Designing a nanobody against an SRPBCC family protein

The target is an SRPBCC family protein: MGDYRQSITVGVPPALLFSYLADVHNLPKYMPRLTSAEPSGGDKVDVTARIDPEDAPEQDVAGEAWIKVVEDGKSLEWGAAGPHDYHGKLHIGPGDTERNATLVVELHTERTEGDQVDRGLQETLSGIKQAAESR

The starting nanobody, numbered sequentially along its chain like the target: DVQLVESGGGVVQPGGSLRLSCVASGYIFMIVMMGWYRQAPGKEREKVAHIYFDGKTDYADSAKGRFTISRDESKNTVYLQMNSLRPEDTAAYYCRALLFTSPDDYWGQGTLVTVSS

Predicted complex (target, then binder):
């Protein structure tokens, strides 16, 4: 088990980054396999994701996730519905100027992983950076 | 980046059982799908079973009733329980994962299953 933390500078002000990430309709913009995301009451989000079966046309699978504002303007949590204890936190803070933000991701997992989790976290942060900066 | 490591392959007699394991690592959000595929000598790779992020499962006709895919959340491990094995189940078995955050497919190295007397 372990706790993992990575950060990146995003070239938008913190308030804009927070608003971008808190709007679940933006999820497909930085999650390439996600084809739709819609709020469905409370913290719940109905999602569809594209899969590519080897022997069949591409198809979408539907499911449920959750995303929650923990501290307005500063932090969000996300996870999946169900028995999984797999969840993460995003923290948004100031960058080196008022035009930049620091985005921090924390992940708790029940397994020991080494550097591969850190690389995956950095790839996800980079995806968010690219999407947010292109708005 | 996701890394997939398979284990549990081996030689077994017809009618026997094996349990394959695939350990996934290096992901931040949920995996959309994990699955098992197989490739017999001289044949194309084919689906065996999928498990999706909501827990639903899907099986190829050849596996239905004999094979069960499952997931252990505490270990980030997907299993394929293979019962009533037949010689035609002989193949290399591969783990596959699709992530929300990447358009890429991720595959394991494969584990060999041989069903012979």
């Amino acid at each position: 088990m372990g706790d993992y933390r990575q950060s990146i500078t995003v070239g938008v002000p913190p308030a804009l980054l927070f608003s971008y990430l808190a709007d679940v309709h933006n999820l497909p913009k930085y999650m390439p396999r996600l084809t739709s995301a819609e709020p469905s009451g409370g913290d719940k989000v109905d999602v569809t994701a594209r899969i590519d079966p080897e022997d069949a046309p591409e198809q979408d699978v539907a499911g449920e996730a959750w995303i929650k504002v923990v501290e307005d303007g500063k932090s969000l949590e996300w996870g999946a519905a169900g028995p999984h204890d797999y969840h993460g936190k995003l923290h948004i803070g100031p960058g080196d100027t008022e035009r930049n933000a620091t985005l921090v991701v924390e992940l708790h997992t029940e397994r020991t992983e080494g550097d591969q989790v850190d690389r995956g976290l950095q790839e996800t942060l980079s995806g968010i950076k690219q999407a947010a900066e292109s708005r | 980046d996701v890394q997939l490591v398979e284990s549990g392959g081996g030689v077994v007699q017809p009618g026997g059982s094996l349990r394959l394991s695939c350990v996934a690592s290096g992901y931040i959000f949920m995996i959309v799908m994990m699955g098992w595929y197989r490739q017999a000598p001289g044949k194309e790779r084919e689906k065996v079973a999928h498990i999706y992020f909501d827990g639903k499962t899907d099986y190829a006709d050849s596996a239905k009733g004999r094979f069960t895919i499952s997931r252990d959340e505490s270990k980030n491990t997907v299993y394929l329980q293979m019962n009533s094995l037949r010689p035609e189940d002989t193949a290399a078995y591969y783990c596959r994962a699709l992530l929300f955050t990447s358009p890429d497919d991720y595959w394991g190295q494969g584990t060999l299953v041989t069903v012979s007397s």

All structures and binding effects described here are predicted by computation, not measured in a laboratory.

What happens when the binder takes Y52->H/L98->E? Predicted binding is essentially unchanged, and the parent sequence stays. Y52 in CDR2 rests against target I51 and V61, and L98 in CDR3 against target R33 and I51. The variant cannot be placed reliably, so its contacts offer no explanation.

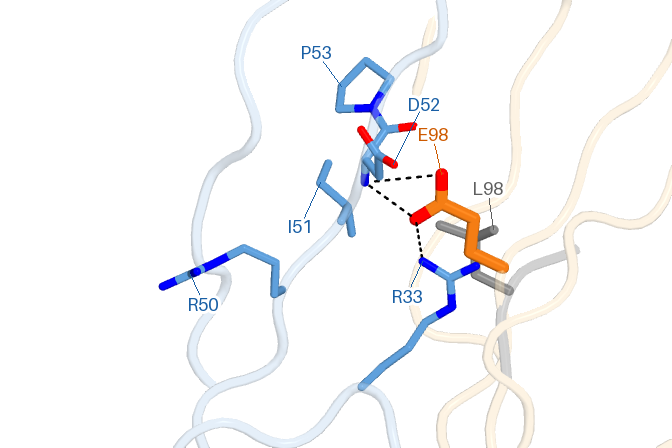
L98->E near target R33, I51 and D52, with the old side chain gray, the new one orange and target residues blue. Dashes in these pictures mark polar contacts in a single prediction; the text goes by what most predictions agree on, which may be fewer bonds.

How does P103->T in CDR3 fare? The edit is predicted to boost binding and enters the parent sequence. Like proline, threonine lies against target P32, and the backbone hydrogen bond to target R33 persists. Elsewhere, binder K47 and Y52 gain hydrogen bonds to the target's D55 backbone and Q59. Releasing proline's constraint may let the loop settle more comfortably.

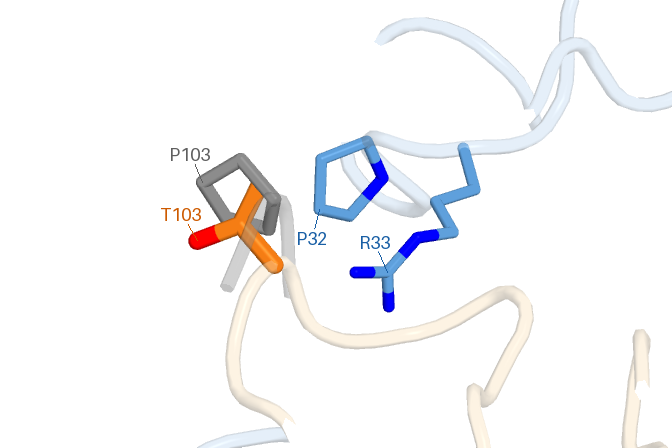
P103->T beside target P32 and R33.

What about F100->R, in the same loop? The calculation strongly disfavors it. Binder F100 pairs its backbone with that of target R33 and sets its ring against target L34, V47 and A49. The variant has no dependable pose, but a positive charge probably suits this nonpolar patch poorly.

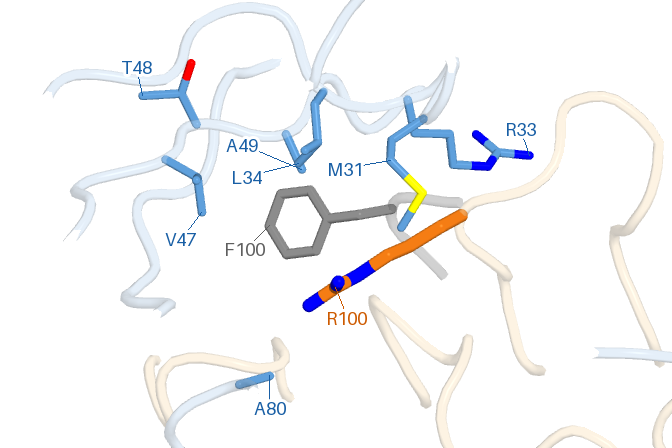
F100->R among target R33, L34, V47 and A49.

What does F29->S/L99->E do? The pair is predicted to diminish binding sharply. F29 in CDR1 nestles among target M31, A65 and W78, while L99 in CDR3 makes a backbone hydrogen bond to target R33. The new arrangement is uncertain. Serine would leave much of the ring's space empty, a plausible cost, though the two edits cannot be separated.

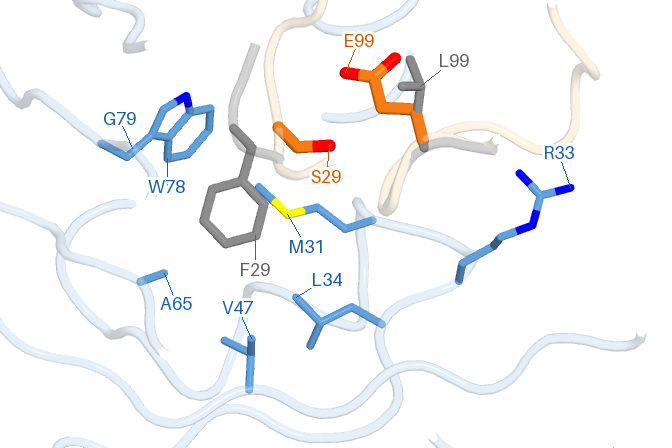
F29->S/L99->E laid onto the earlier pose, with target M31, R33, A65 and W78.

Where does D58->T in CDR2 lead? It is disfavored by the calculation. The aspartate only grazes target A56, and threonine makes no lasting contact. The cost may be indirect, since binder K47 loses its hydrogen bond to the target's D55 backbone and binder Y52 its packing against target Q59.

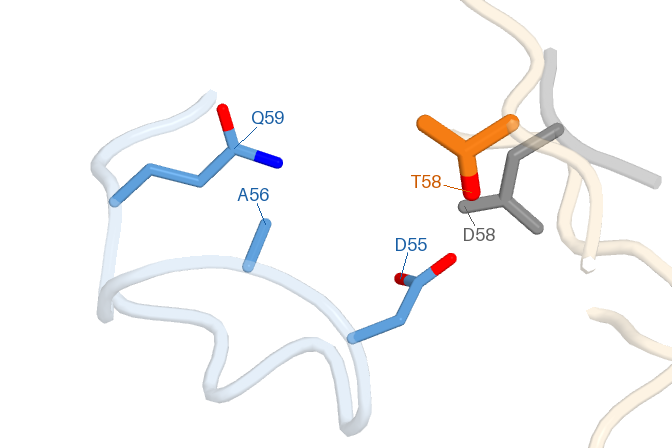
D58->T near target D55, A56 and Q59.

How does the binder respond to V32->W/Y52->D? Together they are predicted to diminish binding. In CDR1, tryptophan keeps valine's contacts with target A49, I51 and V61 and adds R33. Aspartate at 52, however, merely brushes target A62, whereas tyrosine lay against target I51, P53, Q59 and V61 and hydrogen-bonded to Q59. The binder also shifts, so either the lost ring or the added bulk could be responsible.

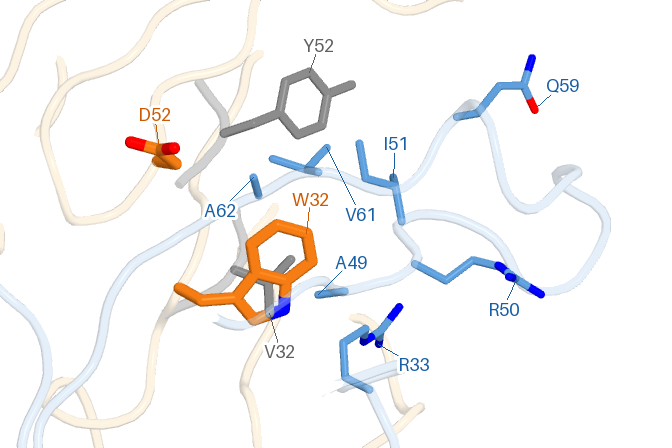
V32->W/Y52->D with target R33, A49, I51, Q59 and V61.

What comes of T103->F? Predicted binding hardly changes, and the parent sequence keeps threonine. The ring retains the contact with target P32 and adds packing against R33 and P53. Meanwhile the pose moves, and binder Y27 leaves target Y86 for the helix bearing G120, L121 and T124. These gains and losses may cancel.

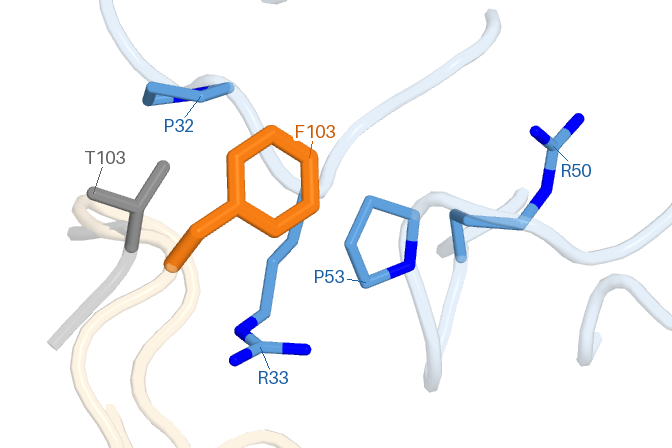
T103->F beside target P32, R33 and P53.

And G26->F in CDR1? The calculation disfavors this step. Glycine sits lightly by target Y86, L107 and V117, while phenylalanine only skims Q116. The binder repositions, losing hydrogen bonds from its S25 to target E113 and from its Y27 backbone to target Y86. The ring seems to find no pocket to repay that disturbance.

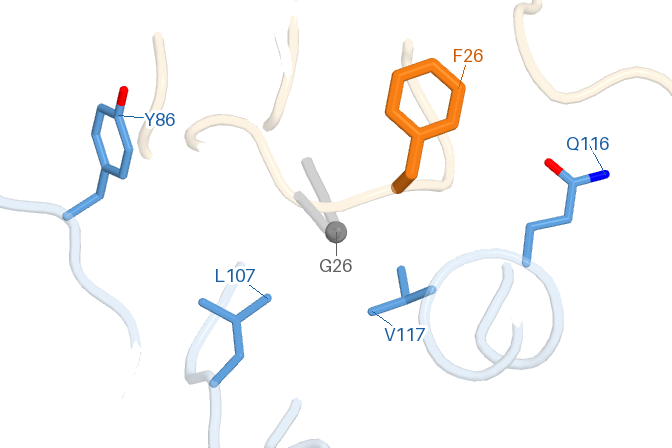
G26->F near target Y86, L107, Q116 and V117.

What follows from D54->N/D58->N in CDR2? The calculation favors the pair, and both join the parent sequence. N54 keeps the aspartate's packing against target V61 and adds a hydrogen bond to the target's A62 backbone, while N58 has no stable partner. Unlike a charged aspartate, asparagine can donate a side-chain hydrogen bond. Shedding two negative charges near an acidic stretch of the target may also help, although D58->T removed one without benefit. Neither edit can be credited alone.

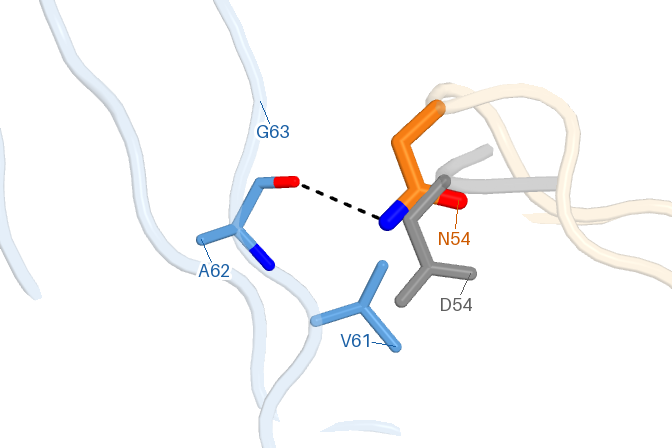
D54->N beside target V61, A62 and G63.

What is the effect of G26->L? Leucine is predicted to diminish binding. It reaches target V117, but the pose shifts, the backbone hydrogen bonds from binder positions 26 and 27 to target Y86 disappear, and binder I28 parts from target W78. Taken with the phenylalanine result, this suggests that CDR1 needs glycine's small size or flexibility here.

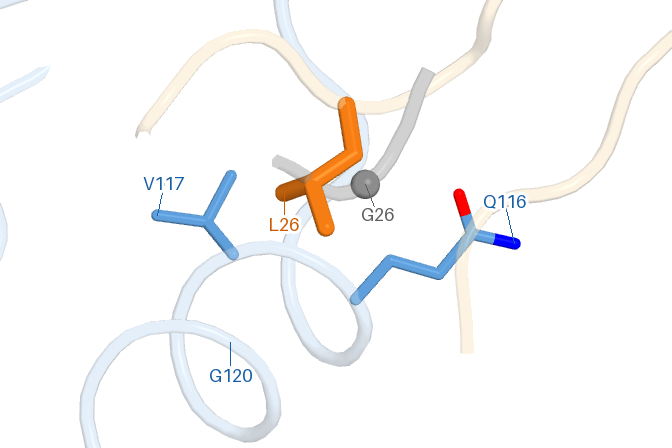
G26->L near target Q116, V117 and G120, with the old binder laid onto the new pose.

How does T103->W turn out? It is heavily disfavored by the calculation. Tryptophan preserves both the packing against target P32 and the backbone hydrogen bond to R33, and also leans on R33. These contacts do not explain the drop. Since phenylalanine was tolerated in an earlier parent sequence, the larger double ring may exceed the available room.

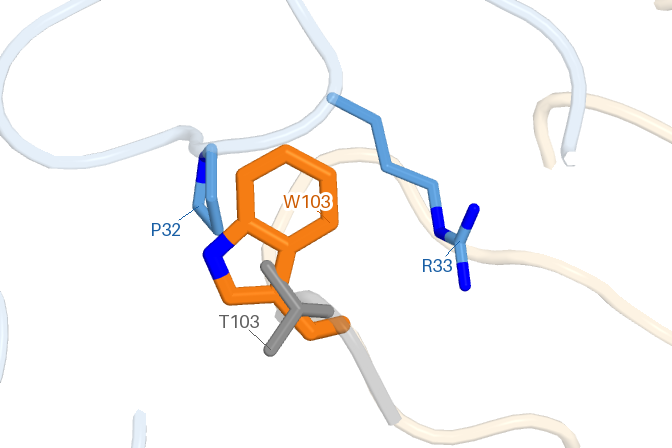
T103->W beside target P32 and R33.

What changes with F53->Y/F100->L? This step is predicted to diminish binding. F53 in CDR2 fits against target V47, V61, A62 and G63, but tyrosine makes only glancing contacts, perhaps because its hydroxyl is unwelcome there. L100 keeps the backbone pairing with target R33 and the contact with L34, adding packing on M31 and R33 but losing A49. Either edit could account for the decline.

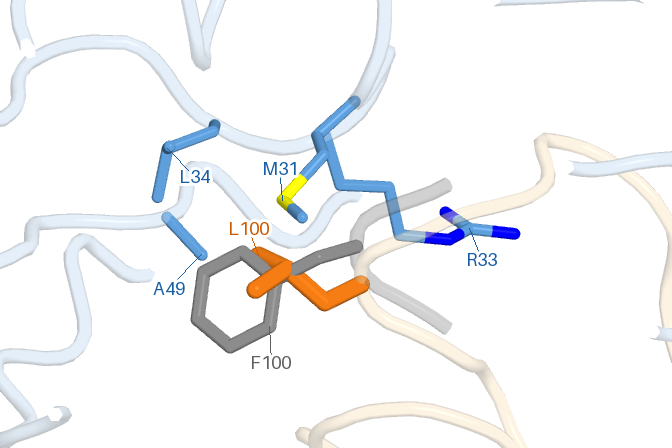
F100->L among target M31, R33, L34 and A49.

What about F100->Y/D104->E, both in CDR3? The calculation disfavors them by a wide margin. Y100 stays paired with the target's R33 backbone but, like leucine, touches target M31 and loses A49. Binder D104 made a backbone hydrogen bond to target R33, which E104 scarcely reaches. Both changes may loosen the hold on this region.

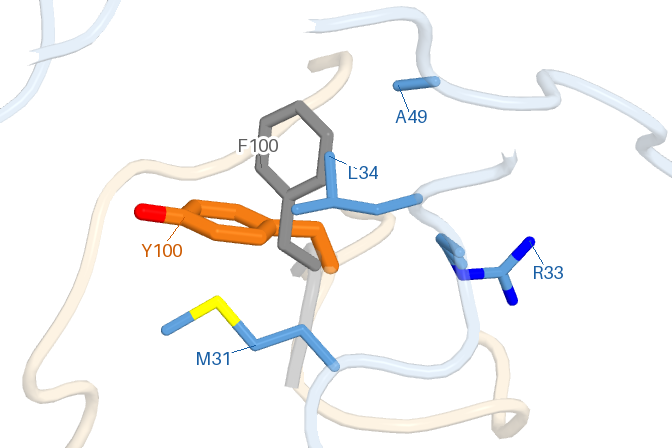
F100->Y among target M31, R33, L34 and A49.

What does Y106->Q, at the end of CDR3, bring? It is predicted to boost binding and is carried into the parent sequence. Tyrosine only grazes target E123, and glutamine only grazes target Q116, so the benefit is probably indirect. In CDR1, G26 and Y27 give up their backbone hydrogen bonds to target Y86, but Y27 now packs against and hydrogen-bonds to target H87, and F29 reaches target L34.

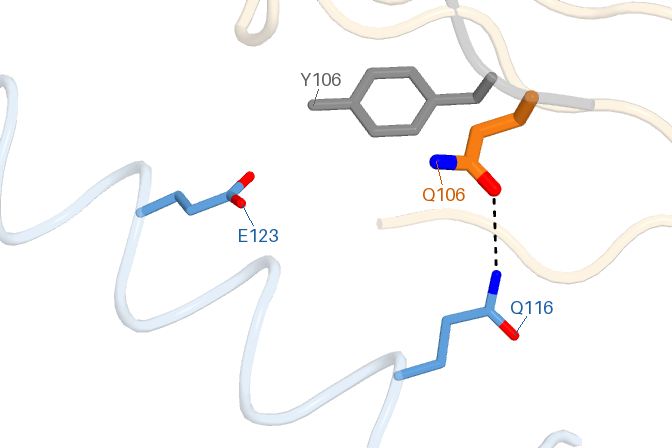
Y106->Q near target Q116 and E123.

How does F29->M/F100->R fare? The calculation predicts that it greatly diminishes binding. Binder F29 lay among target M31, L34, A65 and W78 and paired its backbone with H87. In the shifted pose, methionine keeps only W78 of these and turns to target Y86 and L107. R100 retains its backbone pairing with target R33 but loses A49. Arginine was already strongly disfavored alone, so methionine's share is unclear.

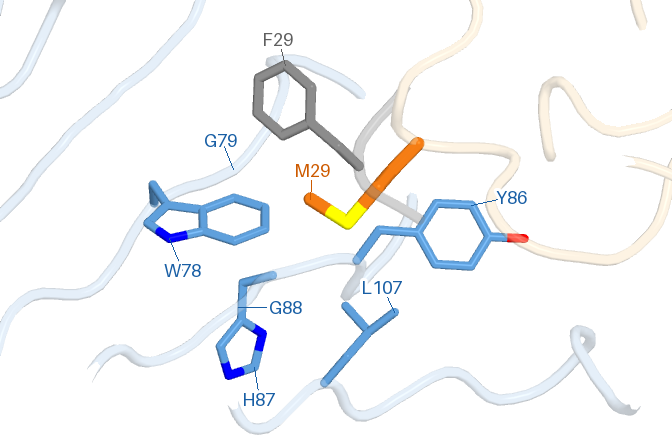
F29->M near target W78, Y86, H87 and L107, with the old binder laid onto the new pose.

The best design overall carries D54->N/D58->N/P103->T/Y106->Q and is predicted to bind far better than the starting nanobody, with a confidently modelled interface: DVQLVESGGGVVQPGGSLRLSCVASGYIFMIVMMGWYRQAPGKEREKVAHIYFNGKTNYADSAKGRFTISRDESKNTVYLQMNSLRPEDTAAYYCRALLFTSTDDQWGQGTLVTVSS

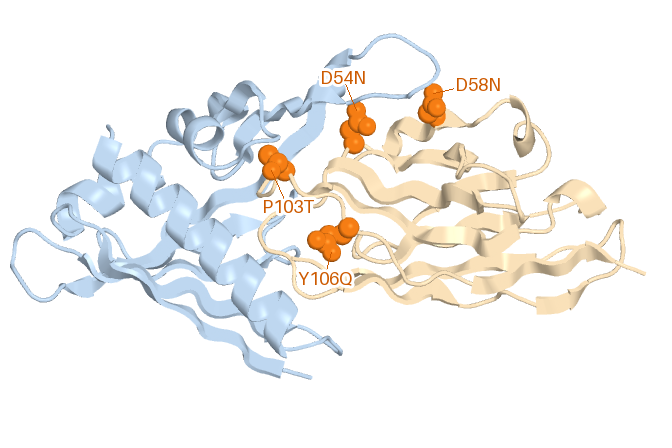
The final complex, with the target pale blue, the binder pale orange and side chains that differ from the start shown as orange spheres.

For this target, the predictions favor a binder that covers its nonpolar surfaces with hydrophobic side chains. In CDR1, I28 meets target W78, V105, L121 and T124, and F29 meets M31, L34, A65 and W78. In CDR2, Y52 and F53 cover the target strands around V47, I51 and V61. In CDR3, F100 sits against target L34 and A49. The evidence for phenylalanine is clearest at 100, since positions 29 and 53 changed only alongside other edits.

Polar contacts complete the modelled interface. Target R33 takes backbone hydrogen bonds from binder positions 99, 100, 102 and 103 and a salt bridge from binder D105, while binder R96 and K47 pair with target E54 and D55. The calculation favors threonine at binder position 103, glutamine at 106, and asparagines at 54 and 58 together. It argues against bulky replacements for G26, threonine at 58, tryptophan at 103 and, most consistently, giving up F100.